Student: A proline set in a helix stands out in the site on this target, a RiboL-PSP-HEPN domain-containing protein from Alphaproteobacteria.

The target sequence is: MIAKSYILENLRNLDAAYKKADSAKHGLYFSKLAVLELCGWIEISMDDMVDRFSKRVLNNEDNLKYVTKDVIRKTSGFDYKQNFRMMIVKTAGICNCERIEDSIPPAVLVPFAAELGNLKSVRDRLAHTYVKGTTASIDAPSVTKARFEPIFVGLKAFDEKLRSIN

The starting nanobody is: QVQLVESGGGLVQAGGSLRLSCAASGSGKLYSSHGWYRQAPGKQREVVATSGIMPYHWYADSVKGRFTISRDNDKNTVDLQMNNLKPEDTADYYCRAFMLHMIYNNVGYWGQGTQVTVSS

Here is the predicted structure of the unmutated complex.
Amino acid sequence: MIAKSYILENLRNLDAAYKKADSAKHGLYFSKLAVLELCGWIEISMDDMVDRFSKRVLNNEDNLKYVTKDVIRKTSGFDYKQNFRMMIVKTAGICNCERIEDSIPPAVLVPFAAELGNLKSVRDRLAHTYVKGTTASIDAPSVTKARFEPIFVGLKAFDEKLRSIN
Amino acid sequence: QVQLVESGGGLVQAGGSLRLSCAASGSGKLYSSHGWYRQAPGKQREVVATSGIMPYHWYADSVKGRFTISRDNDKNTVDLQMNNLKPEDTADYYCRAFMLHMIYNNVGYWGQGTQVTVSS
């Protein structure tokens, strides 16, 4: 199951710290940390979901090592199409991936995929915020908190569908 | 080629009301999570109200009880009713929404913004 209590507490605390920040610079630090915390939680949640699925359905040790080394470890992002969907295809198969996608309401799937892509773009820009003479625009932590719900609901839907596969 | 277009901003006195609307250009239907965001001068953009699948509506503490987010299926819009406006509500307001078939596009879905100015 997808755990959410720790990340929600972290995002809430960072939003509160942002509102109490004593400078614009500290506000930017809290905003950047909120993005990085959410990104880290997403990657861990995707890895955990695939790992739990694989350990339930696979018995061959070499196949379990393939998942750990060639699926989880080699996936270094959370874009829906390029990263997450490929993890599902590599572990559950493309036929099961299609069935899962068809079974998830578009009202869940569309915001999930879009927010992953948008957040990845934000994270990538933050890695380069050290540009002399410019300050990259970054949204307040409340915006990052608002991205959480579509992403969590999407991850939960995929986890539930994967648990139903034998 | 899809744009989100905000409307309904303007100048209003404190205590007044405005209704913001957000529509997608073209024939697309708005099915997804949506929200209203704002950016005051010198501040970072922040959330005002969101409507998702679960929980269905969320409001920033500073606007609870005064603002209401809604969807108008007949007009295919996402709206923000703002009542009892305060000078602190002065900002550029941005809509964010998604359309059903956009899962295969990596295009961001922010509107261009509409200015709200609340005079004391």
């Amino acid at each position: 199951m997808i755990a959410k209590s720790y990340i929600l507490e972290n995002l809430r605390n960072l939003d509160a710290a942002y509102k109490k920040a004593d400078s614009a610079k500290h506000g930017l630090y809290f905003s950047k940390l909120a993005v990085l915390e959410l990104c880290g939680w997403i990657e861990i949640s995707m890895d955990d979901m695939v790992d739990r699925f694989s350990k339930r359905v696979l018995n061959n040790e070499d196949n379990l090592k393939y998942v750990t080394k060639d699926v989880i470890r080699k996936t270094s992002g959370f874009d829906y199409k390029q990263n997450f969907r490929m993890m599902i295809v590599k572990t559950a198969g493309i036929c099961n991936c299609e069935r899962i996608e068809d079974s998830i309401p578009p009202a869940v799937l569309v915001p999930f995929a879009a927010e992953l892509g948008n957040l990845k773009s934000v994270r990538d820009r933050l890695a380069h915020t050290y540009v002399k003479g410019t300050t990259a625009s970054i949204d307040a932590p409340s915006v990052t908190k608002a991205r959480f719900e579509p992403i969590f609901v999407g991850l939960k839907a995929f986890d539930e569908k994967l648990r139903s596969i034998n | 080629q899809v744009q989100l277009v905000e409307s309904g901003g303007g100048l209003v006195q404190a205590g007044g009301s405005l209704r913001l609307s957000c529509a997608a250009s073209g024939s697309g239907k708005l099915y997804s999570s949506h929200g209203w965001y704002r950016q005051a001068p010198g501040k970072q953009r922040e959330v005002v109200a969101t409507s998702g699948i679960m929980p269905y509506h969320w409001y920033a503490d500073s606007v609870k009880g005064r603002f209401t987010i809604s969807r108008d299926n007949d007009k295919n819009t996402v709206d923000l009713q703002m009542n009892n406006l305060k000078p602190e509500d002065t900002a550029d307001y941005y809509c964010r929404a998604f359309m059903l078939h956009m899962i295969y596009n990596n295009v961001g879905y922010w509107g261009q913004g509409t200015q709200v100015t609340v005079s004391s």

How do they meet?

Tutor: That proline, Pro111, lies against binder Ser32 and Ser33 in CDR1 and Phe98 in CDR3. CDR2 reaches target Glu149, while the framework meets the target's stretch from Ile138 to Val143. Numbering is sequential along each chain, not an antibody scheme. Every structure and outcome here comes from computation rather than experiment.

Student: How does predicted affinity change with Pro55Phe in the binder?

Tutor: It falls. Pro55 in CDR2 rests against target Glu149, and with phenylalanine there is no reliably modelled complex. The larger ring may fit poorly, or the loop may need proline's rigidity.

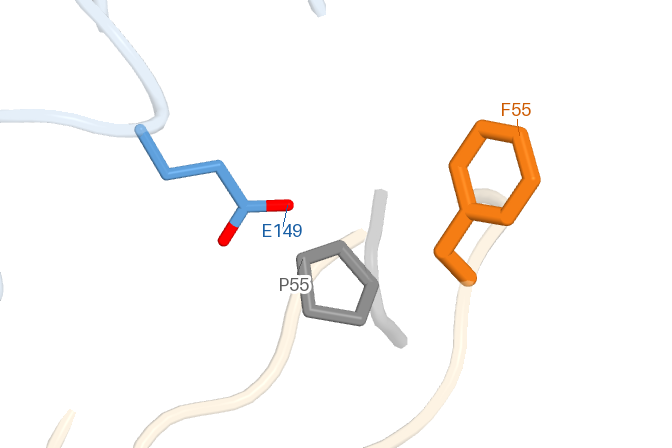
Pro55Phe is laid onto the earlier pose, with the old side chain gray, the new one orange and target Glu149 blue. The close-ups each come from a single predicted structure, whose polar contacts are dashed; some don't hold up in repeat predictions, and the text doesn't count them.

Student: If the running best acquires Ser33Gly, which way does binding move?

Tutor: Downward, the prediction says. Binder Ser33 sits against target Pro111, and the variant cannot be placed with confidence. Glycine removes the side chain and loosens the backbone, either of which could matter.

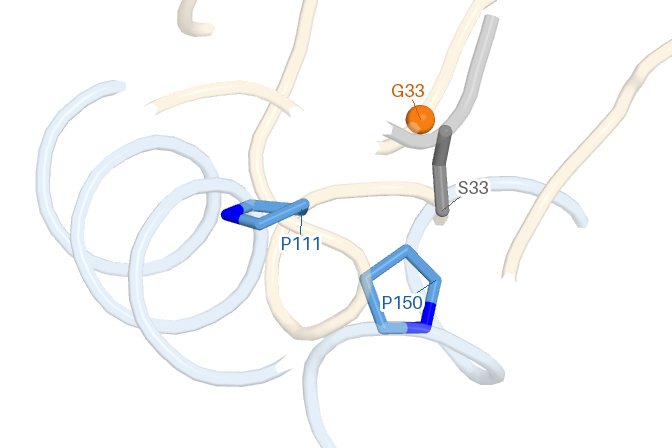
Ser33Gly is overlaid on the earlier pose beside target Pro111 and Pro150.

Student: Is Ile53Phe with Met99Asn deleterious to binding?

Tutor: Yes, it is predicted to be. Binder Ile53 makes nonpolar contact with target Ala107 and Val108, while Met99 in CDR3 grazes target Val110. The variant's placement is uncertain, and neither mutation can be blamed alone.

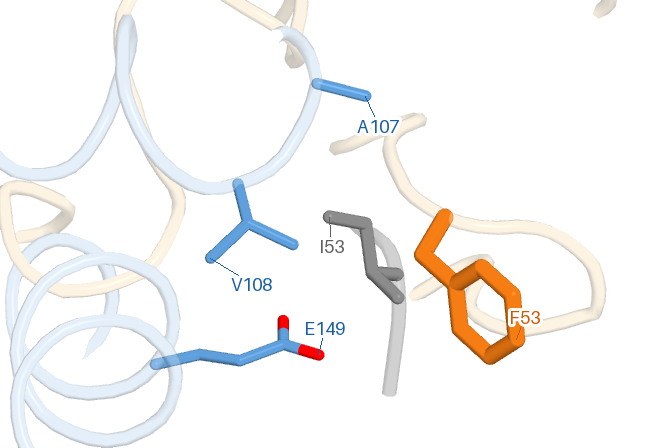
Ile53Phe is laid onto the earlier pose near target Ala107, Val108 and Glu149.

Student: Does Ile53Gly with Leu100Tyr reduce affinity?

Tutor: Yes, computed affinity decreases, and no dependable pose emerges. Glycine removes the side chain that covers target Ala107 and Val108, a plausible cost. But Leu100 in CDR3, which brushes target Pro106 and Val110, changes too.

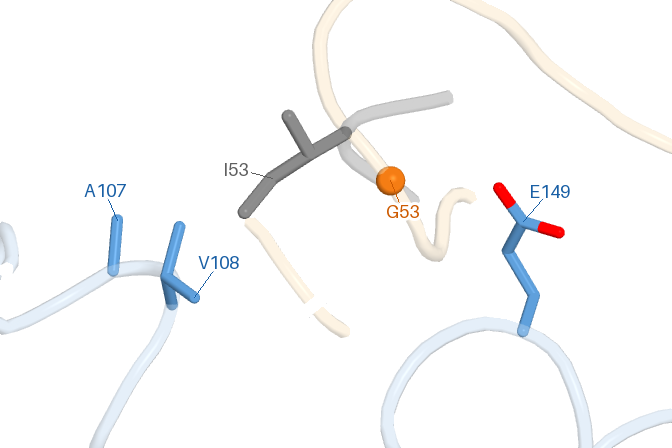
Ile53Gly is shown with target Ala107, Val108 and Glu149.

Student: Is the target bound less tightly after Arg96Gln and Phe98Asn?

Tutor: Yes, less tightly in the prediction. In CDR3, Arg96 forms a salt bridge with target Glu115, though near the target's like-charged Arg147, and Phe98 lies across target Pro111, Ala114 and Glu115. The variant has no convincing pose; losing the charge, the aromatic surface or both could explain that.

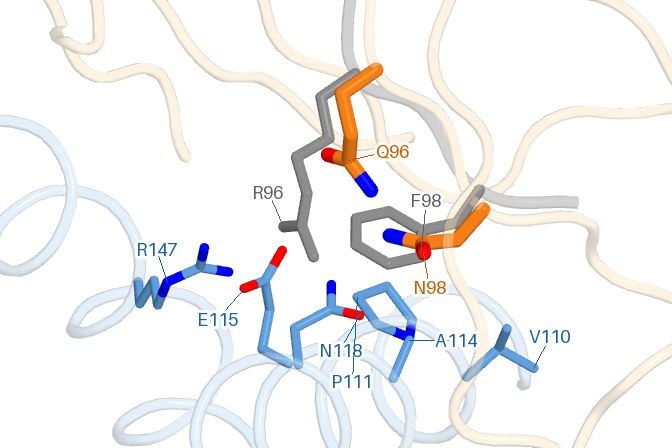
Arg96Gln and Phe98Asn appear with target Pro111, Ala114, Glu115 and Arg147.

Student: So if I introduce Gly52Phe and Ile103Val, does binding go down?

Tutor: Yes, predicted binding drops, so the start remains the running best. Gly52 in CDR2 just reaches target Glu149, and Ile103 in CDR3 leans on target Leu109. The new arrangement is unresolved, but phenylalanine might crowd its loop, and valine offers less nonpolar reach.

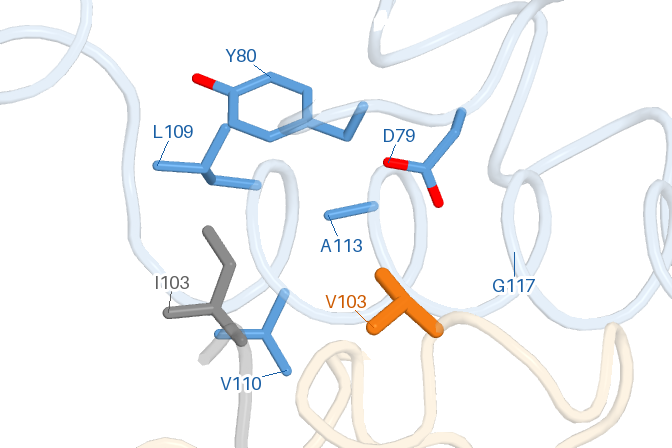
Ile103Val is overlaid on the earlier pose near target Tyr80, Leu109 and Ala113.

Student: Describe the change in predicted affinity from Met102Pro.

Tutor: It rises, and this variant becomes the running best. Neither residue at this CDR3 position keeps a steady contact with the target, so contacts don't explain the gain. Proline may restrict the loop to a useful shape.

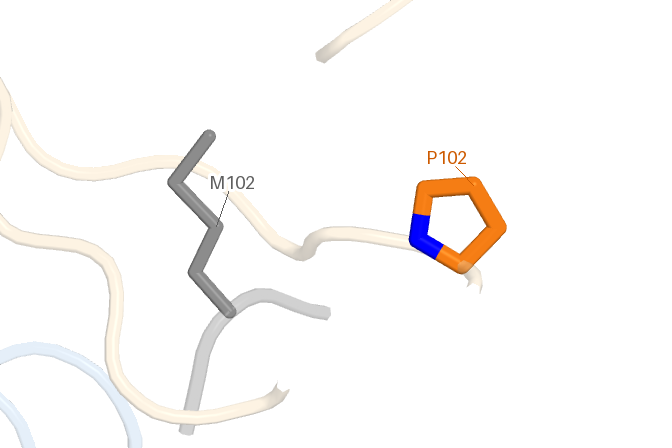
Met102Pro is shown with the old binder laid onto the new pose and no target residue close enough to draw.

Student: Suppose the running best acquires Tyr31Asn and Leu100Tyr. Where does binding go?

Tutor: Sharply downward, by prediction. In the running best, Tyr31 of CDR1 rests on target Ala107, and binder Leu100 skims target Val110. The variant has no trustworthy pose, and this pair alone cannot tell us which mutation is responsible.

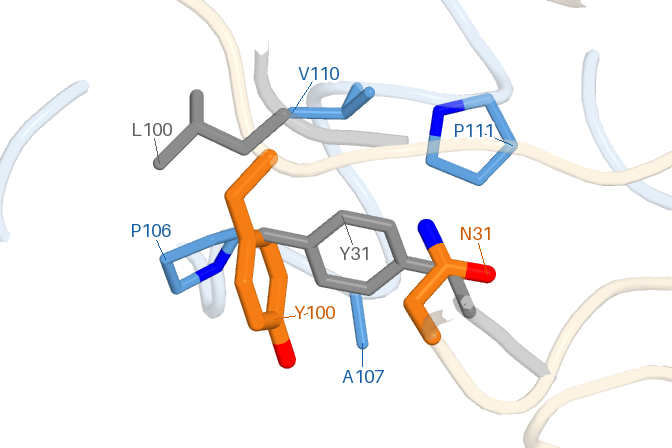
Tyr31Asn and Leu100Tyr appear with target Pro106, Ala107, Val110 and Pro111.

Student: Is Tyr31Asn deleterious by itself?

Tutor: Yes, the predicted loss is large, so the previous result needs no contribution from Leu100Tyr. With the ring against target Ala107 gone, the binder again lacks a clear placement. Small, polar asparagine is probably a poor cover for this nonpolar patch.

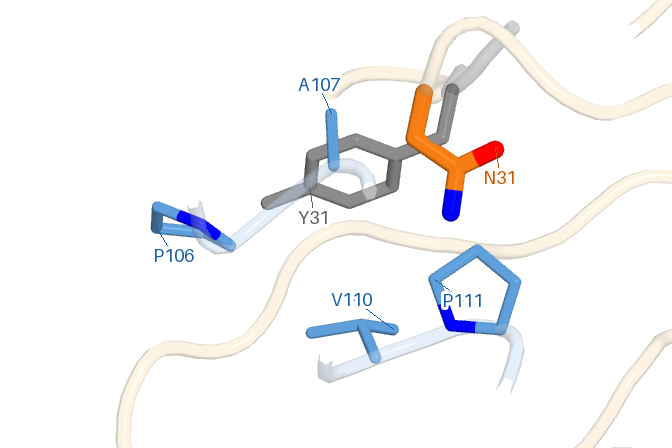
Tyr31Asn is shown with target Pro106, Ala107, Val110 and Pro111.

Student: Does Ser32Gly with Ile53Tyr reduce affinity?

Tutor: No, computed affinity increases greatly, and both mutations join Met102Pro in the running best. Just before this change, binder Ile53 contacts target Val108 and Val153, with a backbone hydrogen bond to Glu149. Tyr53 keeps these and adds target Ala107. Binder position 32 stays marginal, brushing target Ala107 before and Pro111 as well afterward. Elsewhere, binder Ser33 gains a hydrogen bond to target Glu149, and binder Met54 and Asn105 settle against target Val153 and Lys81, respectively.

Tyrosine may cover the patch better while glycine lets CDR1 adjust, but neither is isolated. The variant containing Ile53Phe fares worse, so an aromatic ring here is no guarantee.

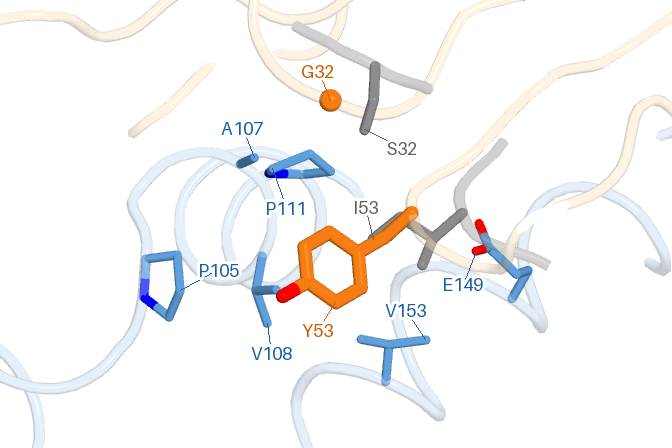
Ile53Tyr and Ser32Gly appear with target Ala107, Val108, Pro111, Glu149 and Val153.

Student: Is the target held less tightly after Tyr31Asn and Met99Asp?

Tutor: Yes, far less tightly, as modelled. Binder Tyr31 now lies on target Pro106 and Val110, and binder Met99 scarcely meets that valine. No credible complex emerges. Losing the tyrosine could suffice, given its earlier effect, though a charge beside valine might add a penalty.

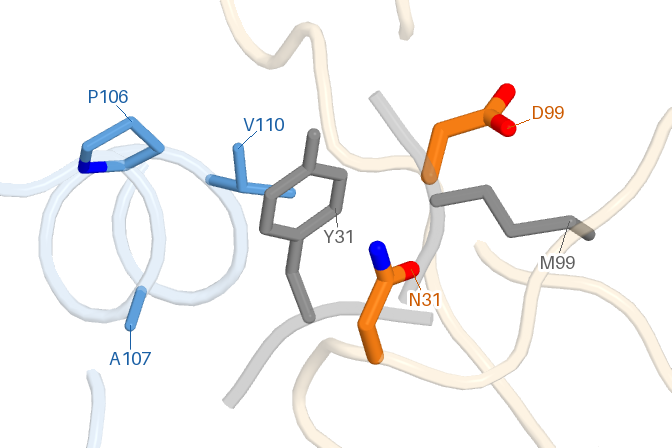
Tyr31Asn and Met99Asp are shown with target Pro106, Ala107 and Val110.

Student: So if I introduce Tyr56Phe and Leu100Tyr, does binding go down?

Tutor: No, predicted binding holds about steady, and the running best is unchanged. Position 56 in CDR2 has no persistent target contact either way, and binder Tyr100 rests on target Val110 as Leu100 now does. Binder Tyr104 gains contact with target Tyr80, while binder Asn105 loses target Lys81. In this setting, either bulky side chain seems acceptable at position 100.

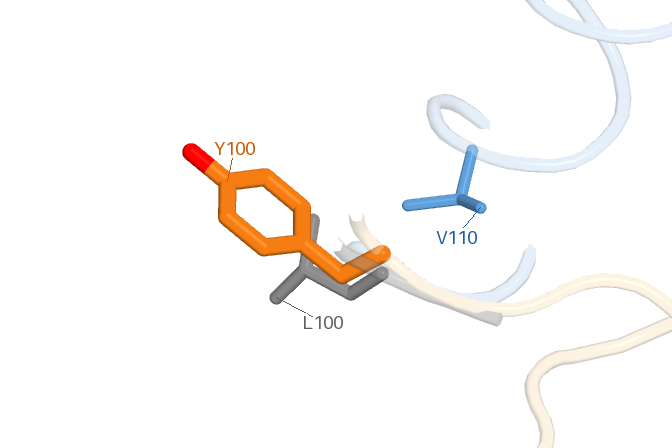
Leu100Tyr is shown beside target Val110.

Student: What happens to predicted affinity with Arg96Ala and Asn105Gln?

Tutor: It falls steeply, leaving the pose in doubt. Alanine cannot form the salt bridge to target Glu115, and glutamine lengthens the side chain lying against target Lys81. Both variants that remove binder Arg96 lose ground, which suggests its charge matters, but each carries another mutation.

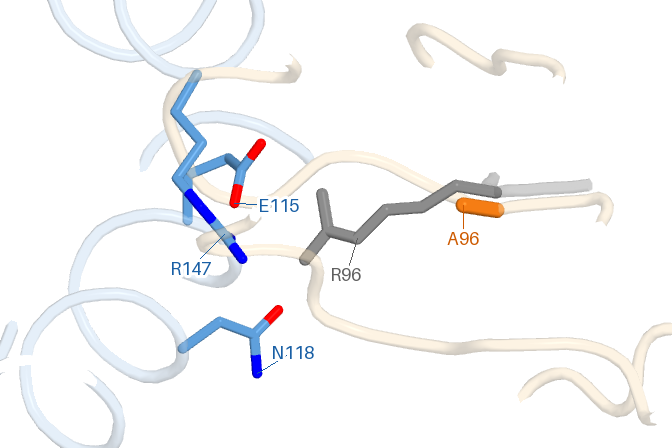
Arg96Ala is laid onto the earlier pose near target Glu115, Asn118 and Arg147.

Student: If the running best acquires Asn106Met and Gly108Leu, which way does binding move?

Tutor: A long way down, the prediction says. In CDR3, Asn106 sits against target Val110, and Gly108 lightly touches target Ala114 and Asn118. The variant cannot be positioned reliably. Leucine may not fit where glycine does, or methionine may be too long.

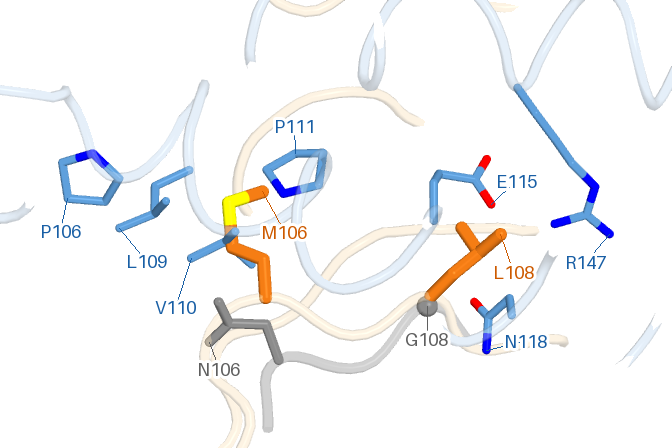
Asn106Met and Gly108Leu are overlaid on the earlier pose near target Val110, Glu115 and Asn118.

Student: Is Tyr56Phe with Asn106Ala deleterious?

Tutor: No, it is predicted to be advantageous, and both mutations are kept. Binder Ala106 retains asparagine's contact with target Val110 and adds Ala113 and Ala114, while binder Phe56, like the tyrosine, has no stable contact. The backbone of binder Gly108 gains a hydrogen bond to target Asn118. In exchange, binder Tyr53 and Met54 leave target Val153, and Met54 loses its backbone hydrogen bond to target Glu149.

A small nonpolar side chain plausibly lets CDR3 sit closer to the helix. That makes Asn106Ala the likelier contributor, though it is never tried alone.

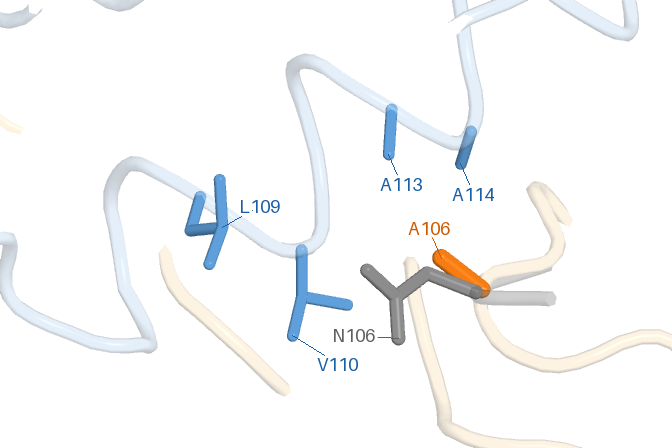
Asn106Ala appears with target Leu109, Val110, Ala113 and Ala114.

Student: Which design is best overall?

Tutor: The one carrying Ser32Gly, Ile53Tyr, Tyr56Phe, Met102Pro and Asn106Ala. Its predicted binding is far better than the start's, and its interface is confidently modelled.

Its sequence is: QVQLVESGGGLVQAGGSLRLSCAASGSGKLYGSHGWYRQAPGKQREVVATSGYMPFHWYADSVKGRFTISRDNDKNTVDLQMNNLKPEDTADYYCRAFMLHPIYNAVGYWGQGTQVTVSS

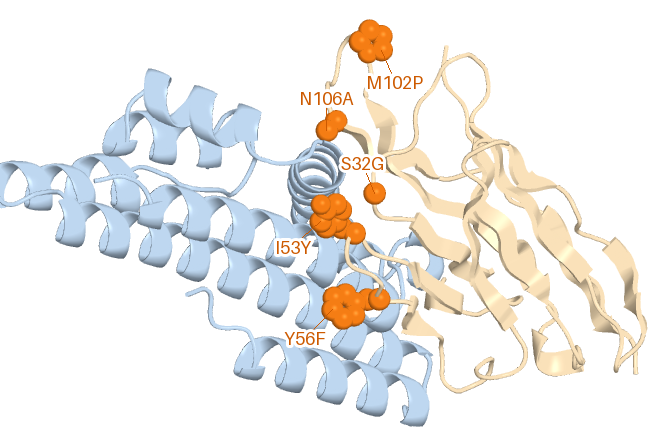
The final complex shows the target in pale blue and the binder in pale orange, with side chains that differ from the start as orange spheres.

Student: What does this target want from a binder?

Tutor: The predictions favor covering the target's nonpolar stretch from Pro105 to Ala114. Binder Tyr31, on target Pro106 and Val110, has the clearest support. Binder Tyr53, favored together with Gly32, covers target Pro105, Ala107 and Val108. Binder Phe98 lies over target Pro111, and leucine or tyrosine at binder position 100 meets target Val110. Where CDR3 runs close to the helix, small residues such as Ala106 and Gly108 appear preferable, and proline at 102 helps without a steady contact.

Around that patch, the favored design keeps polar partners: binder Ser33 for target Glu149, and binder Arg96 for target Glu115 and Asn118. In the framework, Gln44 hydrogen bonds to target Ser31, Arg45 pairs with target Asp139, and Tyr37, Val47 and Trp110 meet target Val143, though no variant tests these.

The predictions disfavor asparagine at binder position 31, glycine at 33 and phenylalanine at 55. Less certainly, because those mutations come in pairs, they also argue against removing the side chain at 53, the charge at 96 or the ring at 98, and against adding bulk at 52, 106 or 108.